The target, a RidA family protein from Bacteroidota: MQKQSFDPWVWGKSTNSAQAVEVTDVKGTLYCSGQVAIDENGVPSNEDMRSQLIQTIKNLEKLISESGYESKNIVRLNVYTTSVNDFFSTCMDVYVPFLKTNGIEQATTLLEVKGLFATLTVELEATVVK

The starting antibody Fv: VH: QVQLTESGPGLVAPSQSLSITCTVSGFSSTFADDHWVRQPPGKGLEWLVVIDTRGKKYYNSALKSRLSISKDNSKSQVFLKMNSLQTDDTAMYYCARDDYNDYWGQGTTLTVSS VL: DIELTQSPATLSVTPGDSVSLSCRASQSLGYFLHWYQQKSHESPRLLIKYAKPSTSGIPSRFSGSGSGTDFTLSINSVETEDFGMYFCQQGYLAPYTFGGGTKLEIK

In silico complex, binder last:
């Protein structure tokens, strides 16, 4: 499998994503359902958005690892949040290190949504290749 | 315990070139952005250049023709070169690493004088 | 290049006072503005990343606010250790320029 990122605009660097990701010679593609801060018993978190993001990332990493894939090979990561303002003001010290520590170079859409499951405030949807 | 240490020539004649090395010790990540910033005596901070995790480089617009940056991940080193030095290039030169956490070296002084 | 204008250039205060430092950008930054403190003969220290949240180890008396083009660093009840220079830096569009700084001094 080979990956290539495209960033035609200087402002794209600030987005913590690539403007496009091309993959070739793919041996498998994993389409993950959106992950949220739900525990192993199906109980949604009552904690703040930042704590929810930490739990969401752990759930996502577990799903990817147990499926025989690696987080470094996330090629698309969509972010859904109930408040873009809160995400940028409280979550970046979790979100950015997750990307950088894993060497993720992904296409991203970040959206504000009216609501998520239960009272949850953040959701991550990944596509992973191998 | 990430630590950054700048090493440079100290004193250089006008029209010569600067080479400064930033050595990163402790946790070393290839997934960080590495910056150079300078500060003339008694003045503010001037951002110079960054090399990102993919090796892509972004430069201060006024200095782009004189600057280059590179890194050697196997040695945990980041290099700054600046050509055609003038007396107003006299400054403290800092390297900084950004992996969301912010790490700065202690700086190294460059004096450009005949 | 994006210009950052910090005001005032100098702010003279007594310990215990609360103060606000302004940084204005020549174009919208969204939330990509950072605040640094620099004491005499020291390297810059990151206080606020992405406009509002203070970084780990920063006293709670420091807080950031604003978005777009107008940003504020607030210090509630200034302590003697807080005197020094304060710089804003934009992280939106390279070159990642700094503001000219605000000097916080006693009295």
């Amino acid at each position: 499998m080979q990956k290539q990122s495209f960033d035609p605009w200087v402002w794209g660097k600030s987005t913590n994503s690539a403007q496009a990701v091309e993959v070739t010679d793919v041996k498998g593609t994993l389409y993950c359902s959106g992950q949220v801060a739900i525990d192993e018993n199906g109980v949604p978190s009552n904690e703040d958005m930042r704590s929810q993001l930490i739990q969401t990332i752990k759930n996502l990493e577990k799903l990817i690892s147990e499926s025989g894939y690696e987080s470094k090979n996330i090629v698309r990561l969509n972010v859904y949040t109930t408040s873009v303002n809160d995400f940028f003001s409280t979550c970046m010290d979790v979100y950015v290190p997750f990307l950088k520590t894993n060497g993720i170079e992904q296409a991203t859409t970040l959206l504000e949504v009216k609501g998520l499951f239960a009272t949850l405030t953040v959701e991550l949807e990944a596509t992973v290749v191998k | 315990q990430v630590q950054l240490t700048e090493s440079g020539p100290g004193l250089v004649a006008p029209s010569q070139s600067l080479s400064i090395t930033c050595t990163v010790s402790g946790f070393s990540s290839t997934f960080a952005d590495d910056h150079w910033v300078r500060q003339p005596p008694g003045k503010g901070l001037e951002w110079l250049v960054v090399i990102d995790t993919r090796g892509k480089k972004y430069y201060n617009s006024a200095l782009k023709s004189r600057l280059s940056i590179s890194k050697d991940n196997s040695k945990s080193q980041v290099f700054l070169k600046m050509n055609s030095l003038q007396t107003d290039d006299t400054a403290m030169y800092y390297c900084a690493r950004d992996d969301y956490n912010d790490y700065w070296g202690q700086g190294t002084t460059l004096t450009v004088s005949s | 290049d994006i210009e950052l204008t910090q005001s005032p250039a100098t702010l003279s205060v007594t310990p215990g006072d609360s103060v606000s430092l302004s940084c204005r950008a020549s174009q919208s930054l969204g939330y990509f503005l950072h605040w640094y403190q620099q004491k005499s003969h020291e390297s810059p220290r990151l206080l606020i990343k992405y406009a509002k949240p203070s970084t780990s180890g920063i006293p709670s008396r420091f807080s950031g606010s604003g978005s777009g083009t107008d940003f504020t660093l607030s210090i509630n009840s200034v302590e003697t250790e807080d005197f020094g220079m304060y710089f804003c830096q934009q992280g939106y569009l390279a070159p990642y320029t700094f503001g000219g700084g605000t000097k916080l001094e006693i009295k």

Residues are numbered sequentially along each chain. Antibody residues are marked VH or VL, and all others belong to the target. Every structure and binding outcome here was computed, not measured.

The site joined the target's N-terminal stretch, including D7, V10, W11, K13 and S14, to a largely helical surface from N85 to G103. In the starting model, VH D33 formed salt bridges with target K13 and K100, and VH R54 paired with target D7. CDR-L3 lay against target V10, W11 and S14, while CDR-L1, CDR-L2 and CDR-H3 covered the helical surface. This design was the first lead, and each candidate was built on and compared with the current lead.

## Candidate 1

VL G91A + L93F altered CDR-L3, where G91 grazed target S14 and L93 rested against target V10 and W11. The candidate ranked far worse, and its complex could not be modelled reliably. Both replacements added bulk, so crowding was a possible cause.

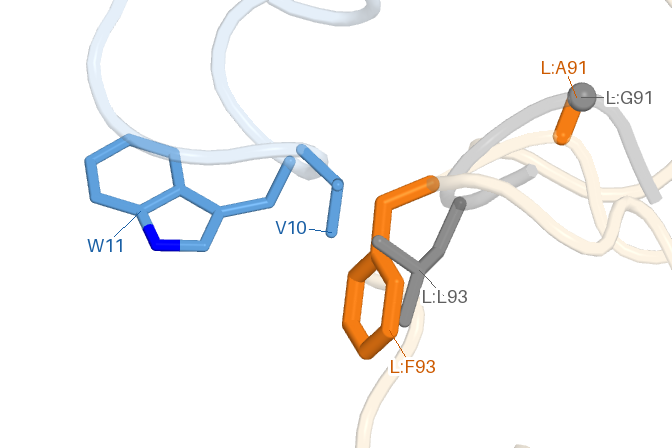
VL G91A + L93F near target V10 and W11, with old side chains gray, new ones orange and target residues blue. The close-ups each come from a single predicted structure, whose polar contacts are dashed; the text goes by what most predictions agree on, which may be fewer bonds.

## Candidate 2

In VH D52S + Y58L with VL Y50I, the aspartate had lightly touched target K13, VH Y58 had covered target V10 and K13, and VL Y50 had met target M92. The predicted effect was strongly negative. No dependable pose emerged, perhaps because branched aliphatic groups could not reproduce the broad faces of the rings.

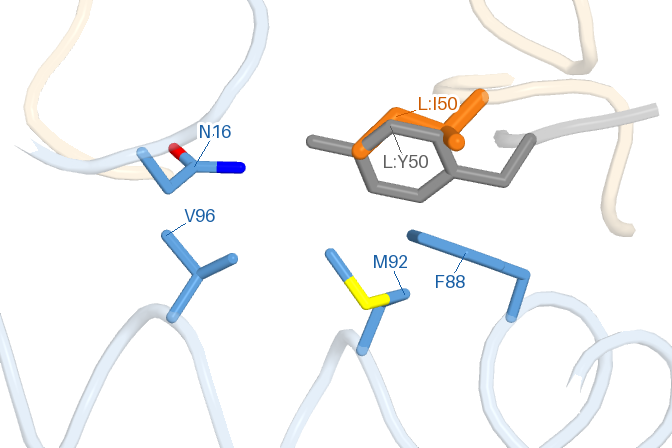
VL Y50I with target N16, F88, M92 and V96.

## Candidate 3

VH D99N exchanged an acid for its amide at a CDR-H3 position that only brushed target K100. This was predicted to boost binding, and the candidate became the current lead. The asparagine made glancing contact with target V96, P97 and K100. A neutral group may have been easier to accommodate beside the nonpolar valine and proline, though such light contacts explained little.

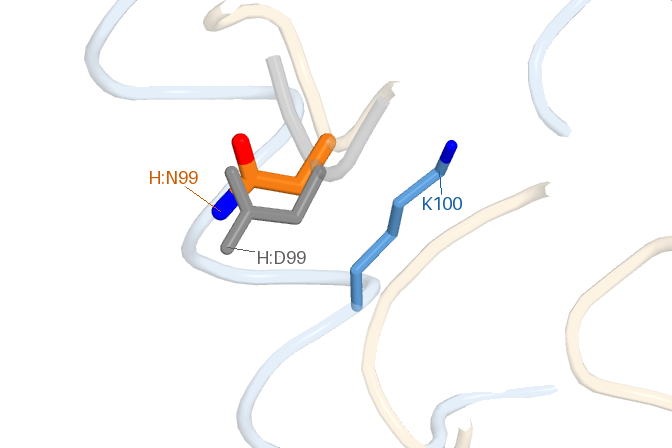
VH D99N beside target K100.

## Candidate 4

VH N99A + VL Y92F trimmed that asparagine and removed the hydroxyl from a tyrosine that lay against target W11 and hydrogen-bonded through its backbone to target S14. The pair ranked far worse. VL F92 kept those interactions, but VH A99 lost touch with the target. VH Y100 also let go of target V96 and P97, and VH K56 lost its hydrogen bond to the target D7 backbone. The pattern suggested that alanine had unsettled CDR-H3.

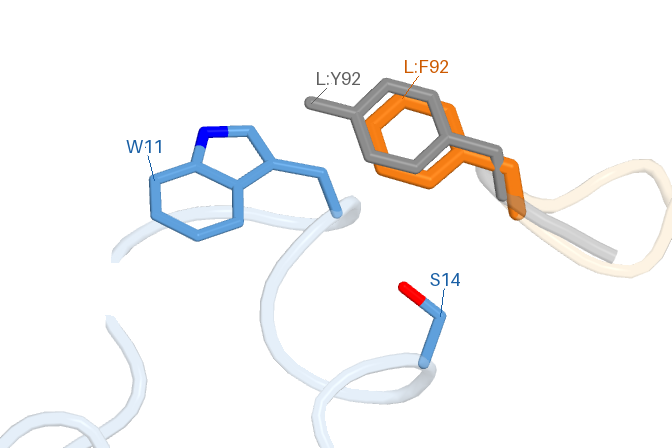
VL Y92F with target W11 and S14.

## Candidate 5

VL Y31F + Y50F + G91L involved the tyrosines facing target N85 and F88 (Y31) and M92 (Y50), and the glycine near target S14. The combination was predicted to diminish binding sharply, and it gave no trustworthy complex. The missing hydroxyls or the much larger side chain at VL 91 could have been responsible.

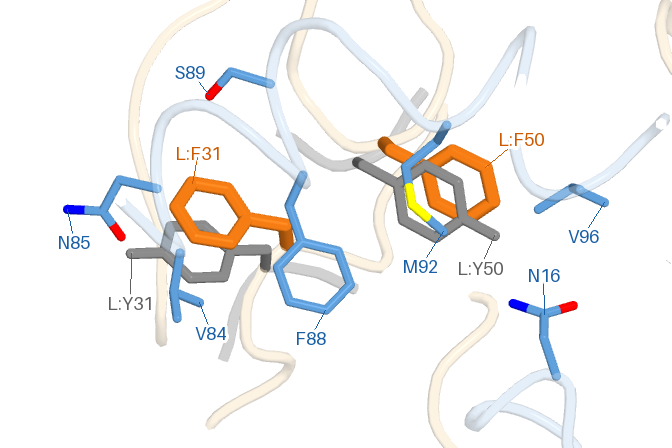
VL Y31F + Y50F with target N85, F88, S89 and M92.

## Candidate 6

VH D98Y + Y100F changed CDR-H3, where the D98 backbone hydrogen-bonded to target K100 and Y100 spread across target M92, D93, V96 and P97. The predicted effect was large and negative, with the binding pose left uncertain. Swapping an acid beside a lysine for a bulky ring seemed the more disruptive step, but it was not tested alone.

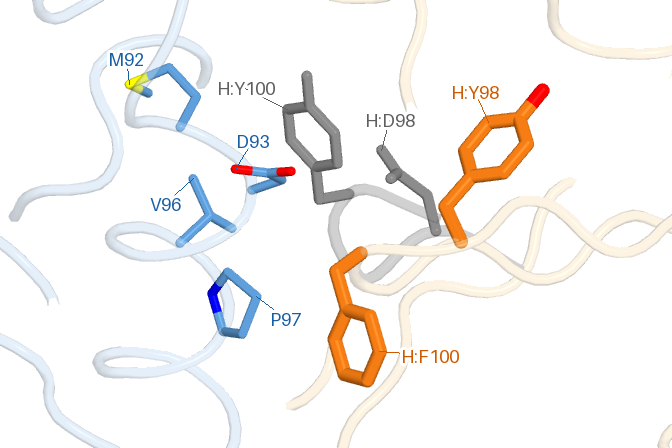
VH D98Y + Y100F with target M92, D93, V96 and P97.

## Candidate 7

VH N99A + VL Y96E replaced the asparagine near target V96, P97 and K100 and a CDR-L3 tyrosine lying against target K13. It ranked worse than the current lead. VL E96 formed a salt bridge with target K13 and VL Y31 gained a hydrogen bond to target N85, while VH A99 merely grazed target K100. As the new polar contacts looked favorable, alanine was the likelier liability.

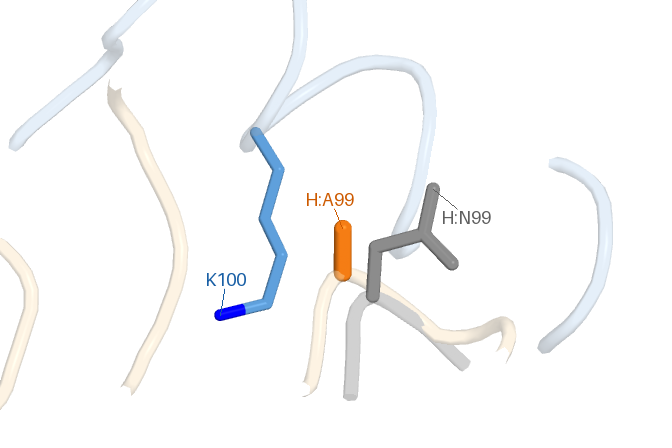
VH N99A beside target K100.

## Candidate 8

VH N99L + VL Y96H revisited the same positions, bordering target K100 and K13 respectively. A steep drop in binding was predicted, which made the effect strongly negative. Leucine settled against target K100, but histidine scarcely reached target K13. Histidine probably offered that lysine neither tyrosine's surface nor a complementary charge, and the leucine contact evidently did not compensate.

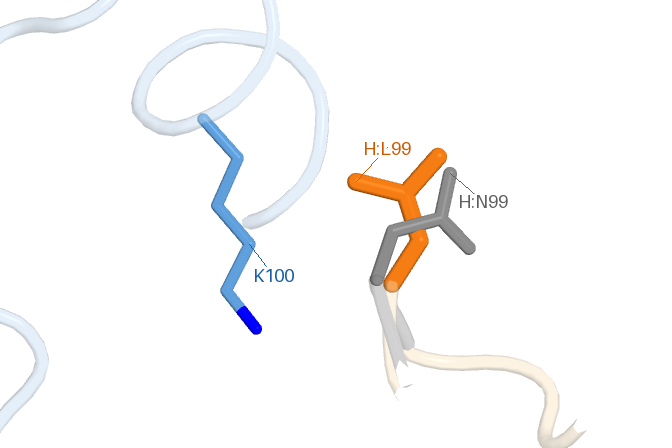
VH N99L beside target K100.

## Candidate 9

VH N99P + VL Y50N replaced the asparagine skirting target V96, P97 and K100 and the ring against target M92. This candidate ranked far worse and could not be placed reliably on the target. Proline may have distorted CDR-H3, and a small amide was probably a poor partner for methionine.

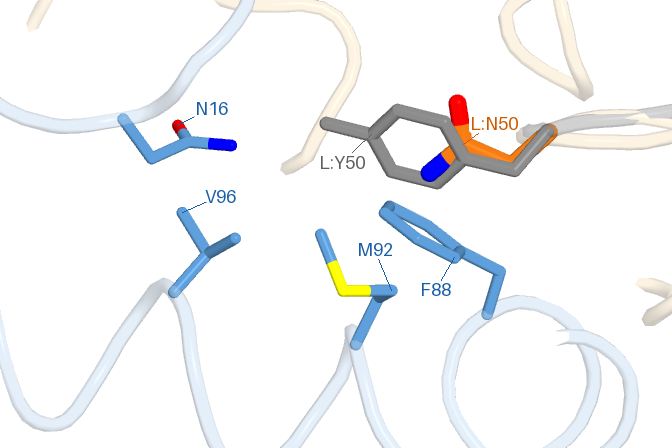
VL Y50N, laid onto the earlier design's pose, with target N16, F88, M92 and V96.

## Candidate 10

VL P53I + Y92F combined a CDR-L2 replacement, where proline touched target S89, with one at the tyrosine adjoining target W11 and S14. The predicted effect was positive, and both were carried forward. Isoleucine extended over target S89, T90, M92 and D93, and VL Y31 picked up target S89. VL F92 kept its backbone bond to target S14 but left W11. Wider coverage of the helix was the likely benefit, although isoleucine was not tested alone.

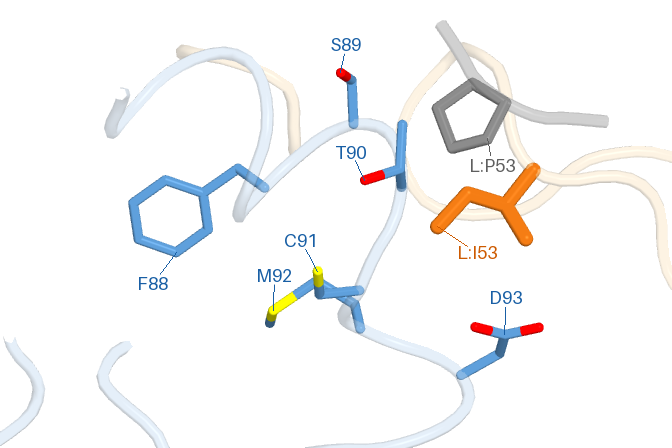
VL P53I with target F88, S89, T90, M92 and D93.

## Candidate 11

VH F31N + Y100K with VL A94P replaced a CDR-H1 ring against target K100 and G103, the tyrosine spanning target M92, D93, V96 and P97, and an alanine grazing target V10. The set was predicted to boost binding and became the current lead.

VH N31 hydrogen-bonded to the target T101 backbone, VH K100 retained only target P97, and VL P94 met target V10 and K13. Salt bridges appeared from VH D52 to target K13 and from VH D98 to target K100, which VH T53 now also touched. In exchange, VH K56 lost its bond to target D7, and VL F32 and F92 lost their earlier interactions with target S14. Better pairing of the target's lysines may have outweighed these losses, but no single replacement could be credited.

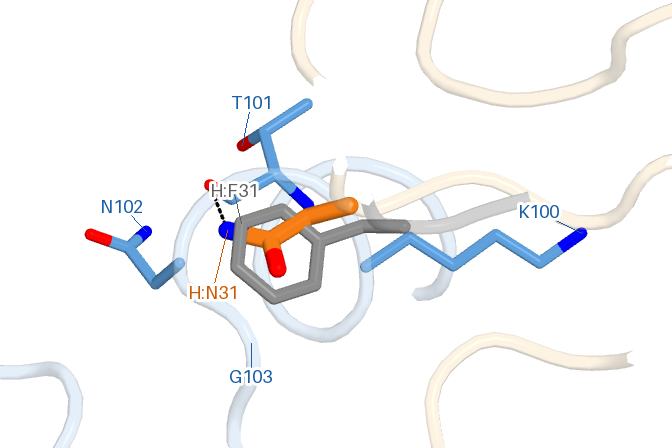
VH F31N with target K100, T101, N102 and G103.

## Candidate 12

VH N99I with VL K49R + P94D changed the asparagine near target P97 and K100, a framework lysine with no persistent target contact, and the proline against target V10 and K13. The result ranked far worse. Arginine reached target D93, but isoleucine made no lasting contact and aspartate only brushed target K13. VH T53, R54 and K100 lost their contacts with target K100, A18 and P97, respectively. Proximity to a lysine was apparently not enough for the aspartate to form a salt bridge.

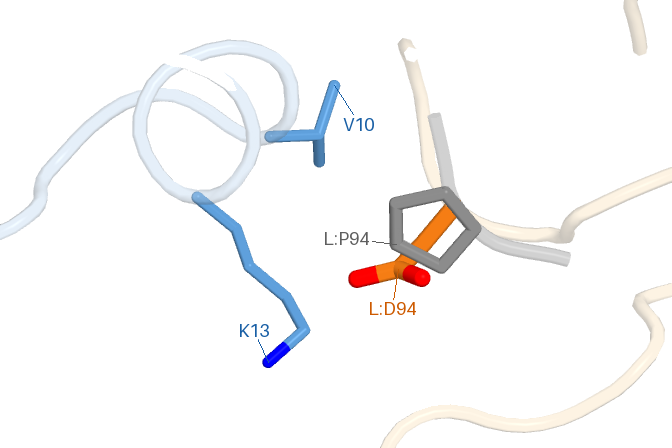
VL P94D with target V10 and K13.

## Candidate 13

VL Y50K alone replaced the tyrosine that now lay against target M92 and D93. It was predicted to diminish binding greatly, and no credible pose remained. Although lysine might have paired with target D93, the position appeared to need tyrosine's flat surface against the methionine. This agreed with the earlier losses involving VL 50, though the phenylalanine candidate left open whether a ring sufficed.

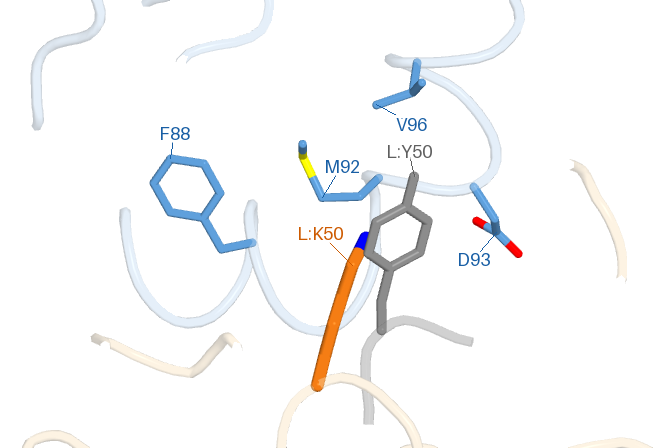
VL Y50K with target F88, M92, D93 and V96.

## Candidate 14

VH R54N + VL Y96A shortened an arginine that paired with target D7, hydrogen-bonded to the S17 backbone and touched A18 and E105, along with a tyrosine by then only grazing target K13. The predicted effect was negative. Asparagine kept only target E105, alanine reached nothing consistently, and VL Y50 lost target D93. Losing the arginine's charge and reach was the most plausible cause.

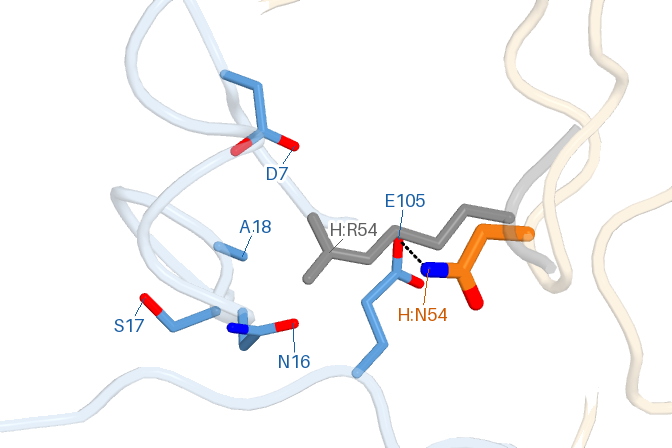
VH R54N with target D7, S17, A18 and E105.

## Candidate 15

VL G91S + Y96E replaced a glycine no longer in regular contact with the target and the tyrosine at the edge of target K13. The pair ranked better and was adopted as the current lead. Glutamate formed a salt bridge with target K13 as VH D52 lost its own, and serine lightly touched target S14. VH V50, VH K56 and VL F32 regained target K13, D7 and S14, respectively, while VL Y50 lost target D93 and VL F92 lost its packing against target S14. The same glutamate bridge had formed in candidate 7, so the different result probably reflected the accompanying residues, including VH N99 in place of alanine.

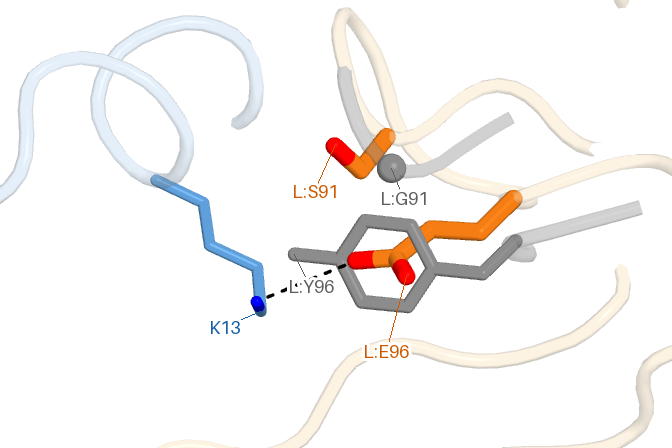
VL G91S + Y96E beside target K13.

## Candidate 16

VH R54N + VL P94M replaced the arginine engaging target D7, A18 and E105 and the proline against target K13. The predicted effect was markedly negative. Asparagine again held only target E105, while methionine kept target K13. VH K56 traded its backbone bond for a salt bridge with target D7, and VH V50 and Y58 lost target K13 and V10, respectively. The repeated loss pointed to the arginine's value, though giving up proline's rigidity may have added to the cost.

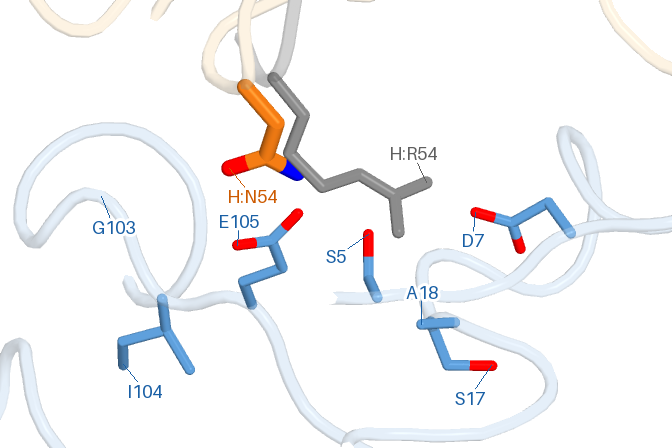
VH R54N with target D7, S17, A18 and E105.

## Candidate 17

VH T53S with VL F92Y + L93V made conservative replacements at residues contacting target K100, S14, and V10 and W11, respectively. The predicted effect was neutral, so the current lead stayed. Serine loosened against target K100, valine kept only target W11, and tyrosine preserved the backbone bond to target S14. VH K56 exchanged its bond to the target D7 backbone for one to the S5 backbone and a salt bridge with D7, which may have offset the thinner packing.

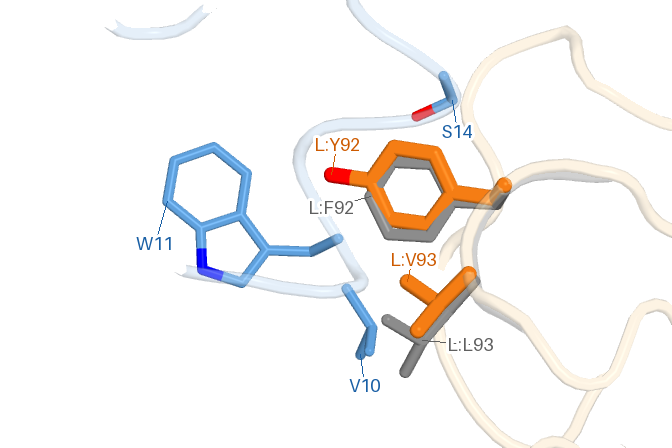
VL F92Y + L93V with target V10, W11 and S14.

## What the target wants

Candidate 15 was the best design overall. It carried VH F31N + D99N + Y100K and VL P53I + G91S + Y92F + A94P + Y96E, had a confidently modelled interface, and ranked far better than the start in predicted binding.

Its sequence: VH: QVQLTESGPGLVAPSQSLSITCTVSGFSSTNADDHWVRQPPGKGLEWLVVIDTRGKKYYNSALKSRLSISKDNSKSQVFLKMNSLQTDDTAMYYCARDNKNDYWGQGTTLTVSS VL: DIELTQSPATLSVTPGDSVSLSCRASQSLGYFLHWYQQKSHESPRLLIKYAKISTSGIPSRFSGSGSGTDFTLSINSVETEDFGMYFCQQSFLPPETFGGGTKLEIK

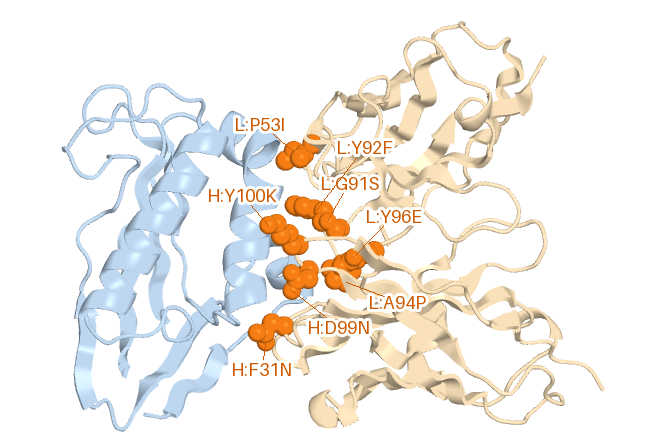
The final complex, with the target pale blue, the antibody pale orange and side chains that differ from the start as orange spheres.

The predictions favored complementary charges, with VH D33 and VL E96 at target K13, VH D33 and D98 at target K100, and the long VH R54 at target D7. Around these, they favored tyrosines at VL 50 against target M92, VL 31 against target F88 and VH 58 against target V10 and K13. Aliphatic side chains suited VL 53 along the helix and VL 93 beside target W11. The best-ranked combination also had asparagines at VH 31 and 99, proline at VL 94 and a small serine at VL 91, while VL 92 bonded through its backbone and accepted either aromatic residue tried.

The predictions argued most directly against lysine at VL 50. With less certainty, because other replacements came along, they disfavored shortening VH R54, placing nonpolar residues at VH 99 or VL 91, and exchanging VH D98 or VL P94.